The target, a DUF7352 domain-containing protein (possibly just one domain of it): MSKILKHYIMPSADVQHIEVPIGSQLISVIEQRDCIVVYALVDDPDREKEKVPVMCVGTGWDIKVPDDHYILRLIGTVKVGELVWHVLELQDINELPF

The starting design, a 76-residue minibinder: SFLEIFRRFYEKHKDVPDEIFQALLRARNELLDEFGLPFTPENAIKFAKKYLDLSEEEFEAFEELAEEFIEFLEQQ

Structure prediction before any mutation:
């Protein structure tokens, strides 16, 4: 049975990780109490967890993606305070499924 | 703003695992929004004991981080 679960992340351009059951999708972003919140669609909450790399970047910033990652997709964009944040899901090249 | 203050603190404590910072943000937001309680070290620690599935090691890191962050907030 699928669920949507909430994750809090730091407003940082450094790579950070969200722990979700394998196969979960990061689907949206909101602001709450000056924090960035990411929602995940979780098909199986009991499945083993994986760490999904993400970055938060401000509009106009230089984006410094690590050499062993690439930007997979935009999860969402949210205004927090005076800044507009873009939350990017990354893919670790060493963890490709093939 | 809270975001700016948190960012400065986070940058100073890069040795702390991100999961502990994420737990701290959850504790703050849920204390304020779900329980209507102030974000204090005592309340954050009680929240973590009741609602966070932290190992003993993670809980000790959380406790220390919560005390340090709230003290940092008070200095701002």
């Amino acid at each position: 049975m699928s669920k949507i679960l909430k994750h809090y992340i730091m407003p940082s351009a450094d790579v950070q990780h969200i722990e979700v059951p394998i196969g979960s999708q990061l689907i949206s972003v909101i602001e709450q109490r000056d924090c960035i919140v990411v929602y995940a669609l979780v098909d199986d909450p009991d499945r083993e967890k994986e760490k999904v790399p993400v970055m938060c970047v401000g509009t106009g910033w230089d984006i410094k993606v690590p050499d062993d990652h690439y930007i997979l997709r935009l999860i969402g964009t949210v205004k927090v305070g005076e800044l507009v944040w873009h939350v990017l899901e990354l893919q670790d090249i060493n963890e490709l499924p093939f | 703003s809270f975001l700016e203050i948190f960012r400065r603190f986070y940058e100073k404590h890069k040795d702390v695992p991100d999961e502990i910072f994420q737990a701290l943000l959850r504790a703050r937001n849920e204390l304020l929004d779900e329980f209507g309680l102030p974000f204090t070290p005592e309340n954050a620690i009680k929240f973590a004991k009741k609602y966070l599935d932290l190992s003993e090691e993670e809980f000790e890191a959380f406790e220390e981080l919560a005390e340090e962050f709230i003290e940092f907030l008070e200095q701002q």

The site on the target combines strand residues, including Y8, Q16, H17, Q32, C35, V80 and W85, with loop residues such as M10, P11, S12, D14, R33 and D34. The binder's first helix lies against target P11 and W85, its second runs past target Y8 and R33, and both touch target M10.

All structures and effects on binding here are computed, and none is measured. Each variant is built on the incumbent, meaning the best design so far, and changes always refer to binder residues.

L32Y changes a second-helix leucine that rests against target R33. The variant's predicted affinity probably stays level with the incumbent's. Tyrosine keeps the same contact, apparently adding nothing useful, while binder N29 loses its hydrogen bond to the target Q32 backbone.

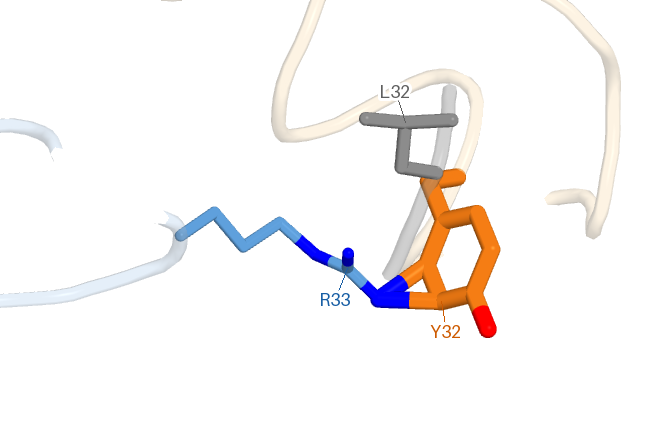
L32Y beside target R33, with the old side chain gray, the new one orange and the target blue. Throughout, dashed lines are the polar contacts of just the one model drawn; the discussion ignores those that don't recur across predictions.

R28W replaces a second-helix arginine that hydrogen-bonds to the backbone of target R33. Compared with the incumbent, this binder shows a loss of predicted affinity. Tryptophan only grazes R33, and the first helix loses contact with target W85. A rigid ring seems a poor substitute for a long, flexible hydrogen-bond donor.

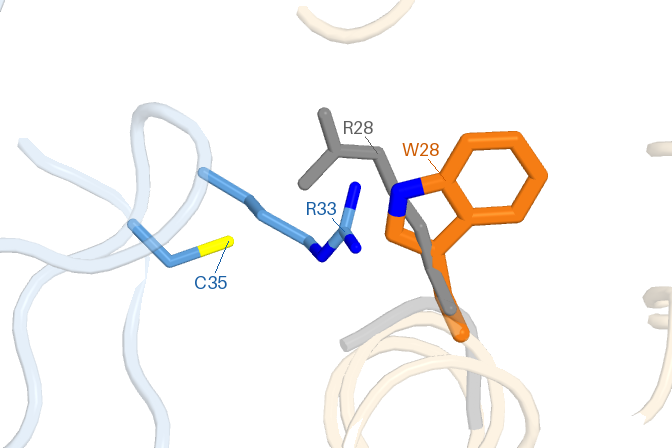
R28W with target R33 and C35.

Y10W/R26Y alters a first-helix tyrosine touching target M10 and S12, and a second-helix arginine lying against target Y8. Per the model, the pair probably lowers affinity sharply. Both new rings keep those contacts, and Y26 also reaches target K6, but the first helix loses contacts with target P11, D34 and W85. The bulk may shift the binder, though neither change can be blamed individually.

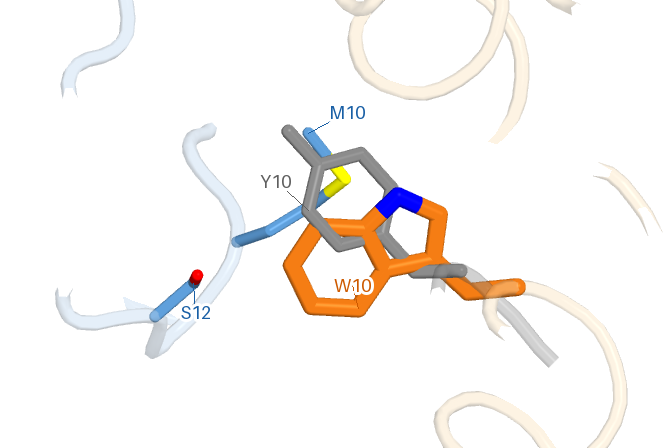
Y10W with target M10 and S12.

N29W changes a second-helix asparagine that nestles among target Y8, R33 and C35 and hydrogen-bonds to the target Q32 backbone. Predicted affinity sinks far below the incumbent's. The model cannot settle on a bound arrangement, which suggests there is no room for tryptophan.

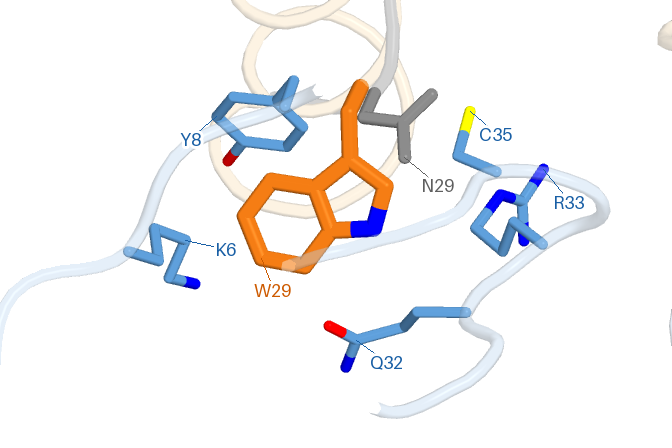
N29W with target K6, Y8, Q32, R33 and C35.

N29H puts a smaller, polar ring in place of that same asparagine. The binder shows a large loss of predicted affinity. Histidine touches target Y8, Q32 and R33 and hydrogen-bonds to Q32, but the backbone bond and the C35 contact are gone. Even this ring may be too large.

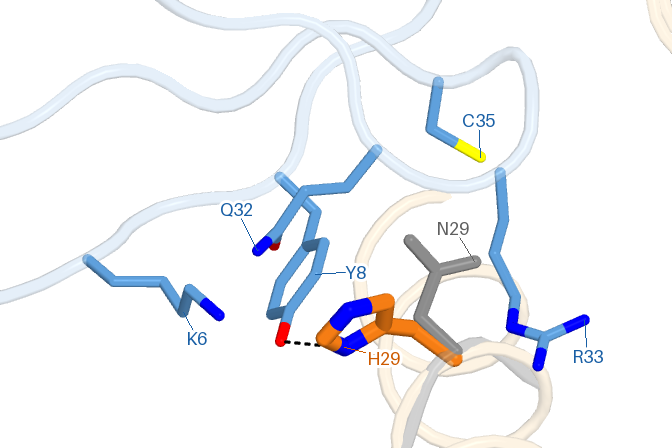
N29H with target K6, Y8, Q32, R33 and C35.

R28E reverses the charge of the arginine bonded to the target R33 backbone. Per the model, this probably cuts affinity heavily. Glutamate forms a salt bridge with R33, but cannot donate a hydrogen bond to a backbone carbonyl, and binder N29 loses its own backbone bond. Matching charges apparently does not make up for that.

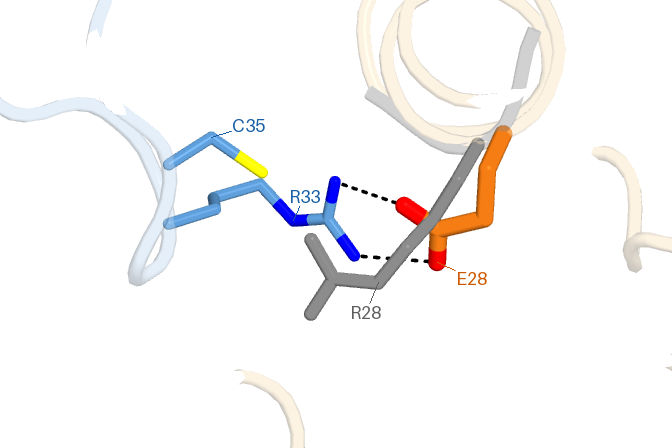
R28E with target R33 and C35.

R7A/R26E removes two arginines. R7, on the first helix, hydrogen-bonds to the target P11 backbone and leans on target P11 and W85, while R26 touches target Y8. Predicted affinity probably falls below the incumbent's. Alanine hardly reaches P11, whereas glutamate still contacts Y8. Losing R7's reach is a plausible cause, but it is not tested alone.

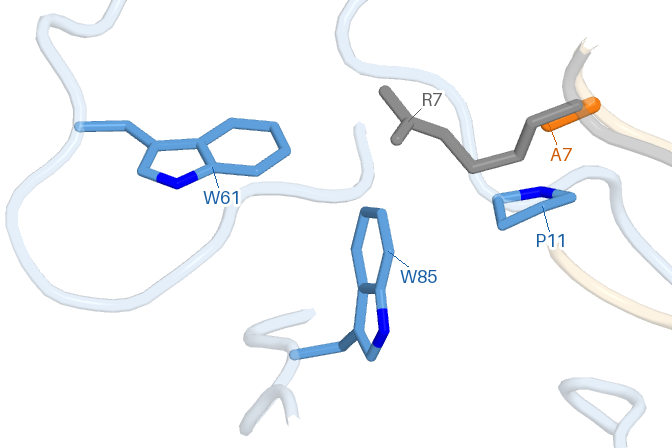
R7A with target P11, W61 and W85.

Y10P/D18N changes the tyrosine over target M10 and S12, plus a second-helix aspartate touching M10. Against the incumbent, the binder shows lower predicted affinity. Proline only brushes M10, asparagine turns toward target Q16 and the V15 backbone, and the salt bridge from binder K14 to target D14 disappears. Proline may distort the helix, although the two effects cannot be separated.

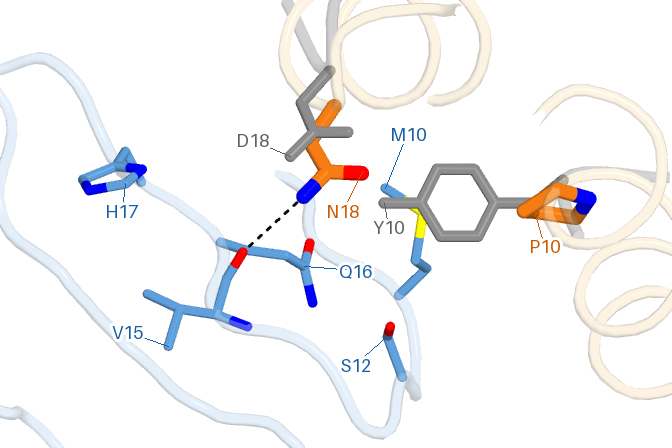
Y10P/D18N with target M10, S12, V15, Q16 and H17.

Y10F removes just the hydroxyl from that tyrosine. Per the model, it probably does not alter affinity. Phenylalanine still covers target M10 and S12, so the ring seems sufficient in this design. Binder R7 trades its target P11 contacts for target W61 at no evident cost.

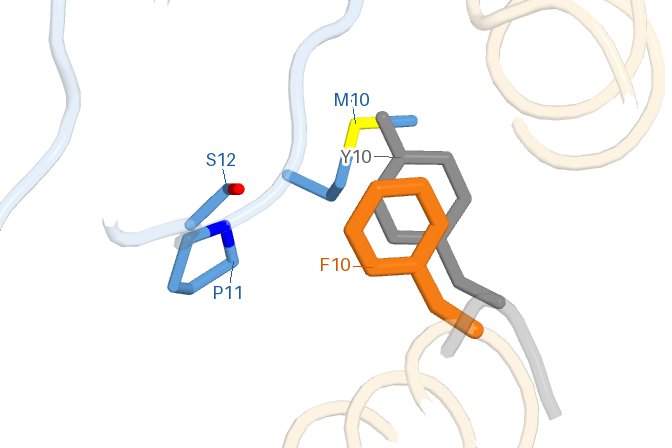
Y10F with target M10, P11 and S12.

L3Q/D33N changes a first-helix leucine that sits among target P11, D34, V80 and W85, and a second-helix aspartate salt-bridged to target R33. Predicted affinity probably stays about level. Glutamine hydrogen-bonds to W85 and the V80 backbone, and asparagine hydrogen-bonds to R33. These polar contacts may repay what is lost, and neither change is kept.

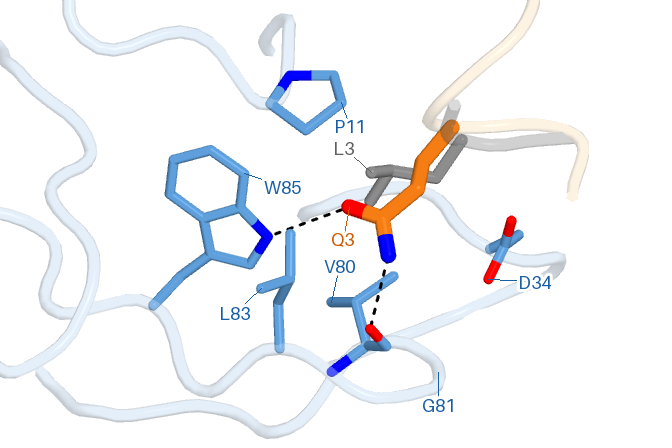
L3Q with target P11, D34, V80, G81, L83 and W85.

R28Y puts tyrosine in place of the arginine that bonds to the target R33 backbone. The binder shows a drop in predicted affinity relative to the incumbent. The ring lies against R33 without making that bond. Tryptophan and glutamate also lose it, which supports the inference that it matters.

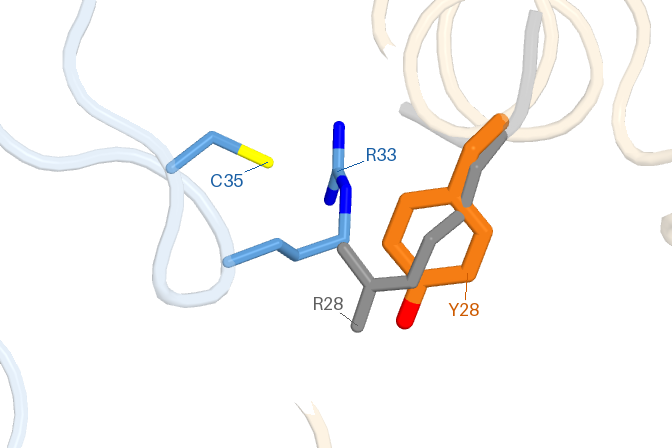
R28Y with target R33 and C35.

D18L/L25I changes two second-helix residues, the aspartate touching target M10 and a leucine touching target Y8. Per the model, the pair probably boosts affinity, and it becomes the incumbent. L18 contacts target M10 and Q16, I25 spans target Y8, M10 and C35, and binder Y10 now hydrogen-bonds to target D14. Surrounding methionine with nonpolar side chains in place of a charge is a likely explanation, but the credit belongs to the pair.

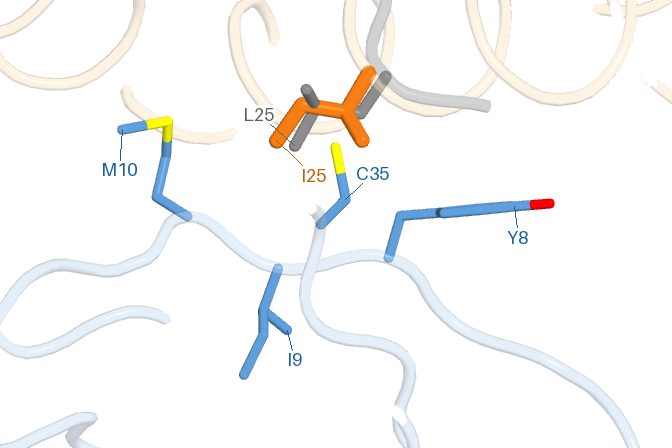
L25I with target Y8, I9, M10 and C35.

F21K, made on this new incumbent, replaces a second-helix phenylalanine resting on target M10. Predicted affinity sinks far below the incumbent's, and no reliable bound structure emerges. Lysine presumably brings an unpartnered charge into the nonpolar cluster around the methionine.

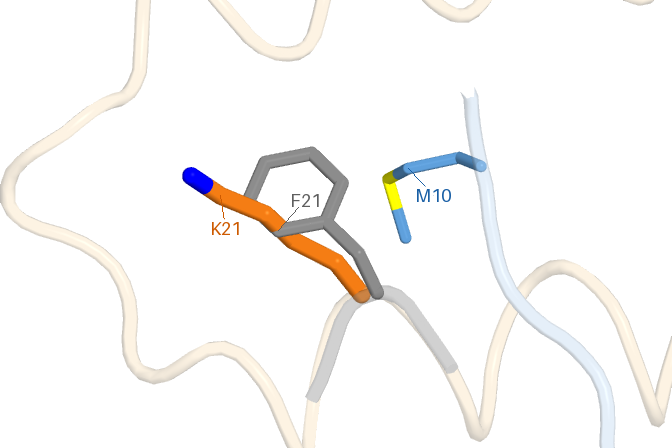
F21K with target M10.

R7D/R26F replaces the arginine at target P11 and W85 and the one at target Y8. The binder shows a steep loss of predicted affinity, and the model cannot place it with confidence. Aspartate has neither arginine's reach nor its hydrogen-bond donors, but phenylalanine could also be responsible.

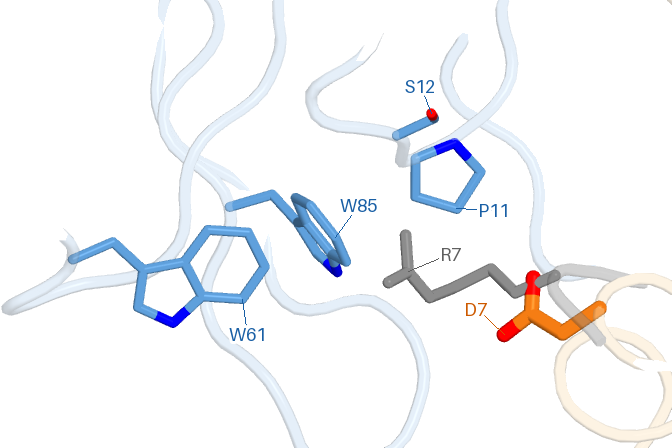
R7D with target P11, S12, W61 and W85.

N29E changes the asparagine that, in this incumbent, rests against target Y8. Per the model, it probably lowers affinity severely. Glutamate hydrogen-bonds to target Q32 and salt-bridges to target R33, yet binder R28 and L32 lose their contacts with R33. All three replacements for N29 are larger than asparagine, so limited space is a reasonable shared explanation.

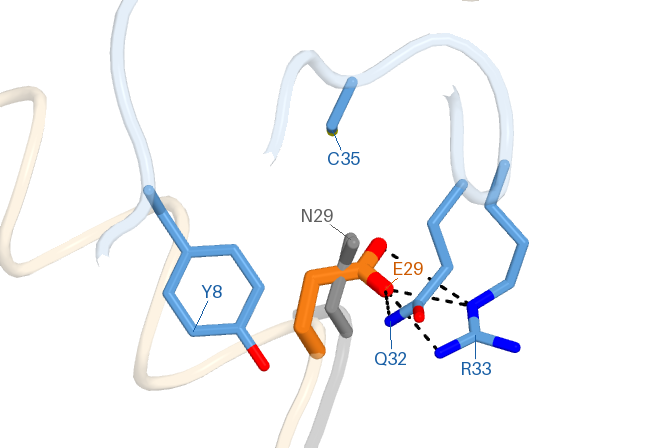
N29E with target Y8, Q32, R33 and C35.

K12Q changes a first-helix lysine with no lasting target contact. Predicted affinity probably matches the incumbent's. Glutamine makes no stable contact either, as expected for a position outside the interface.

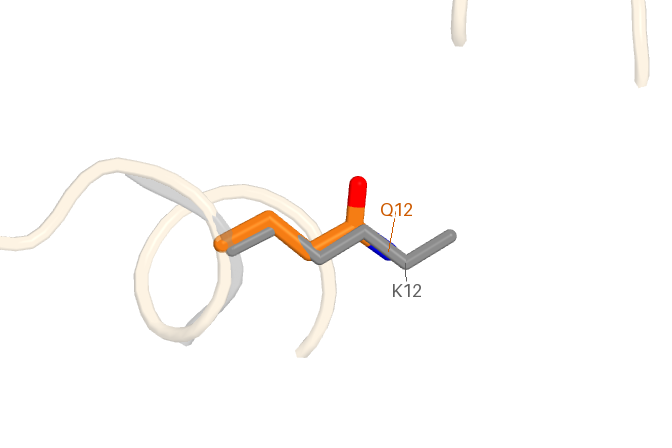
K12Q, with no target residue near enough to draw.

E4R reverses the charge of a first-helix glutamate that only skims target E82. The binder shows a gain in predicted affinity, and the change is kept. Arginine has no persistent target contact, while binder E30 now touches and hydrogen-bonds to target Y8. Relief of repulsion from E82 is possible, but the contacts do not really explain the gain.

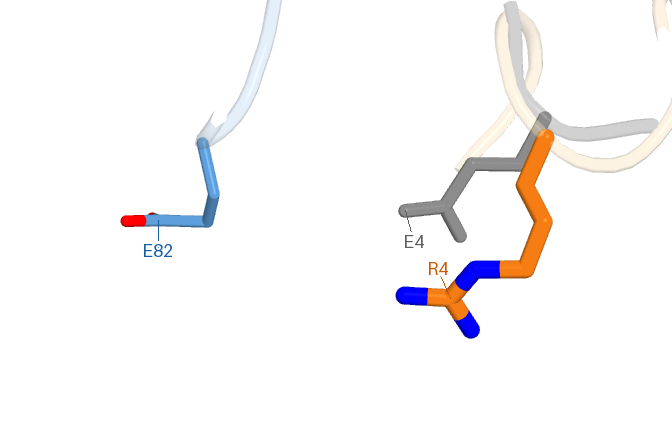
E4R with target E82.

The best design overall carries E4R/D18L/L25I. Its predicted affinity is far above the starting design's, and its interface is modelled with confidence.

Its sequence: SFLRIFRRFYEKHKDVPLEIFQALIRARNELLDEFGLPFTPENAIKFAKKYLDLSEEEFEAFEELAEEFIEFLEQQ

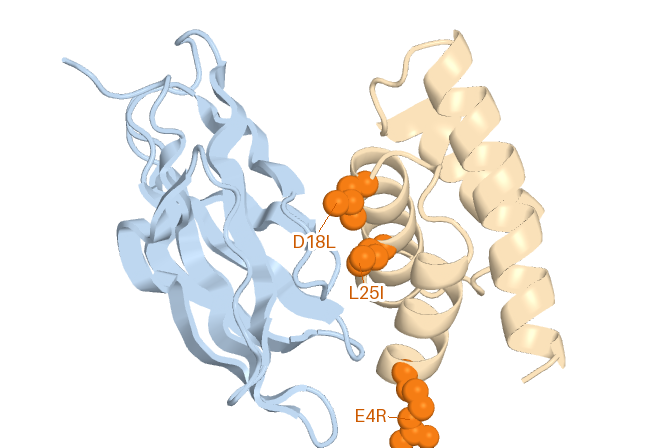
The final complex, with the target pale blue, the binder pale orange and the changed side chains as orange spheres.

The predictions favor a nonpolar cluster around target M10, extending to target Y8 and C35. On the binder, that means F6 and F21, a tyrosine or phenylalanine ring at position 10, and the L18/I25 pair. Lysine at 21 is strongly disfavored, and tryptophan or proline at 10 appears only in weaker double variants.

At target Q32 and R33, the predictions favor polar side chains that can reach the backbone: a compact asparagine at binder position 29 and arginine at 28. Avoid rings and glutamate at both, even though glutamate offers a salt bridge. Binder positions 3, 32 and 33 look more forgiving, and 12 seems to matter little.

Binder R7 and R26 are worth keeping, with the caveat that they are only ever changed in pairs. At binder position 4, near target E82, the predictions favor arginine over glutamate.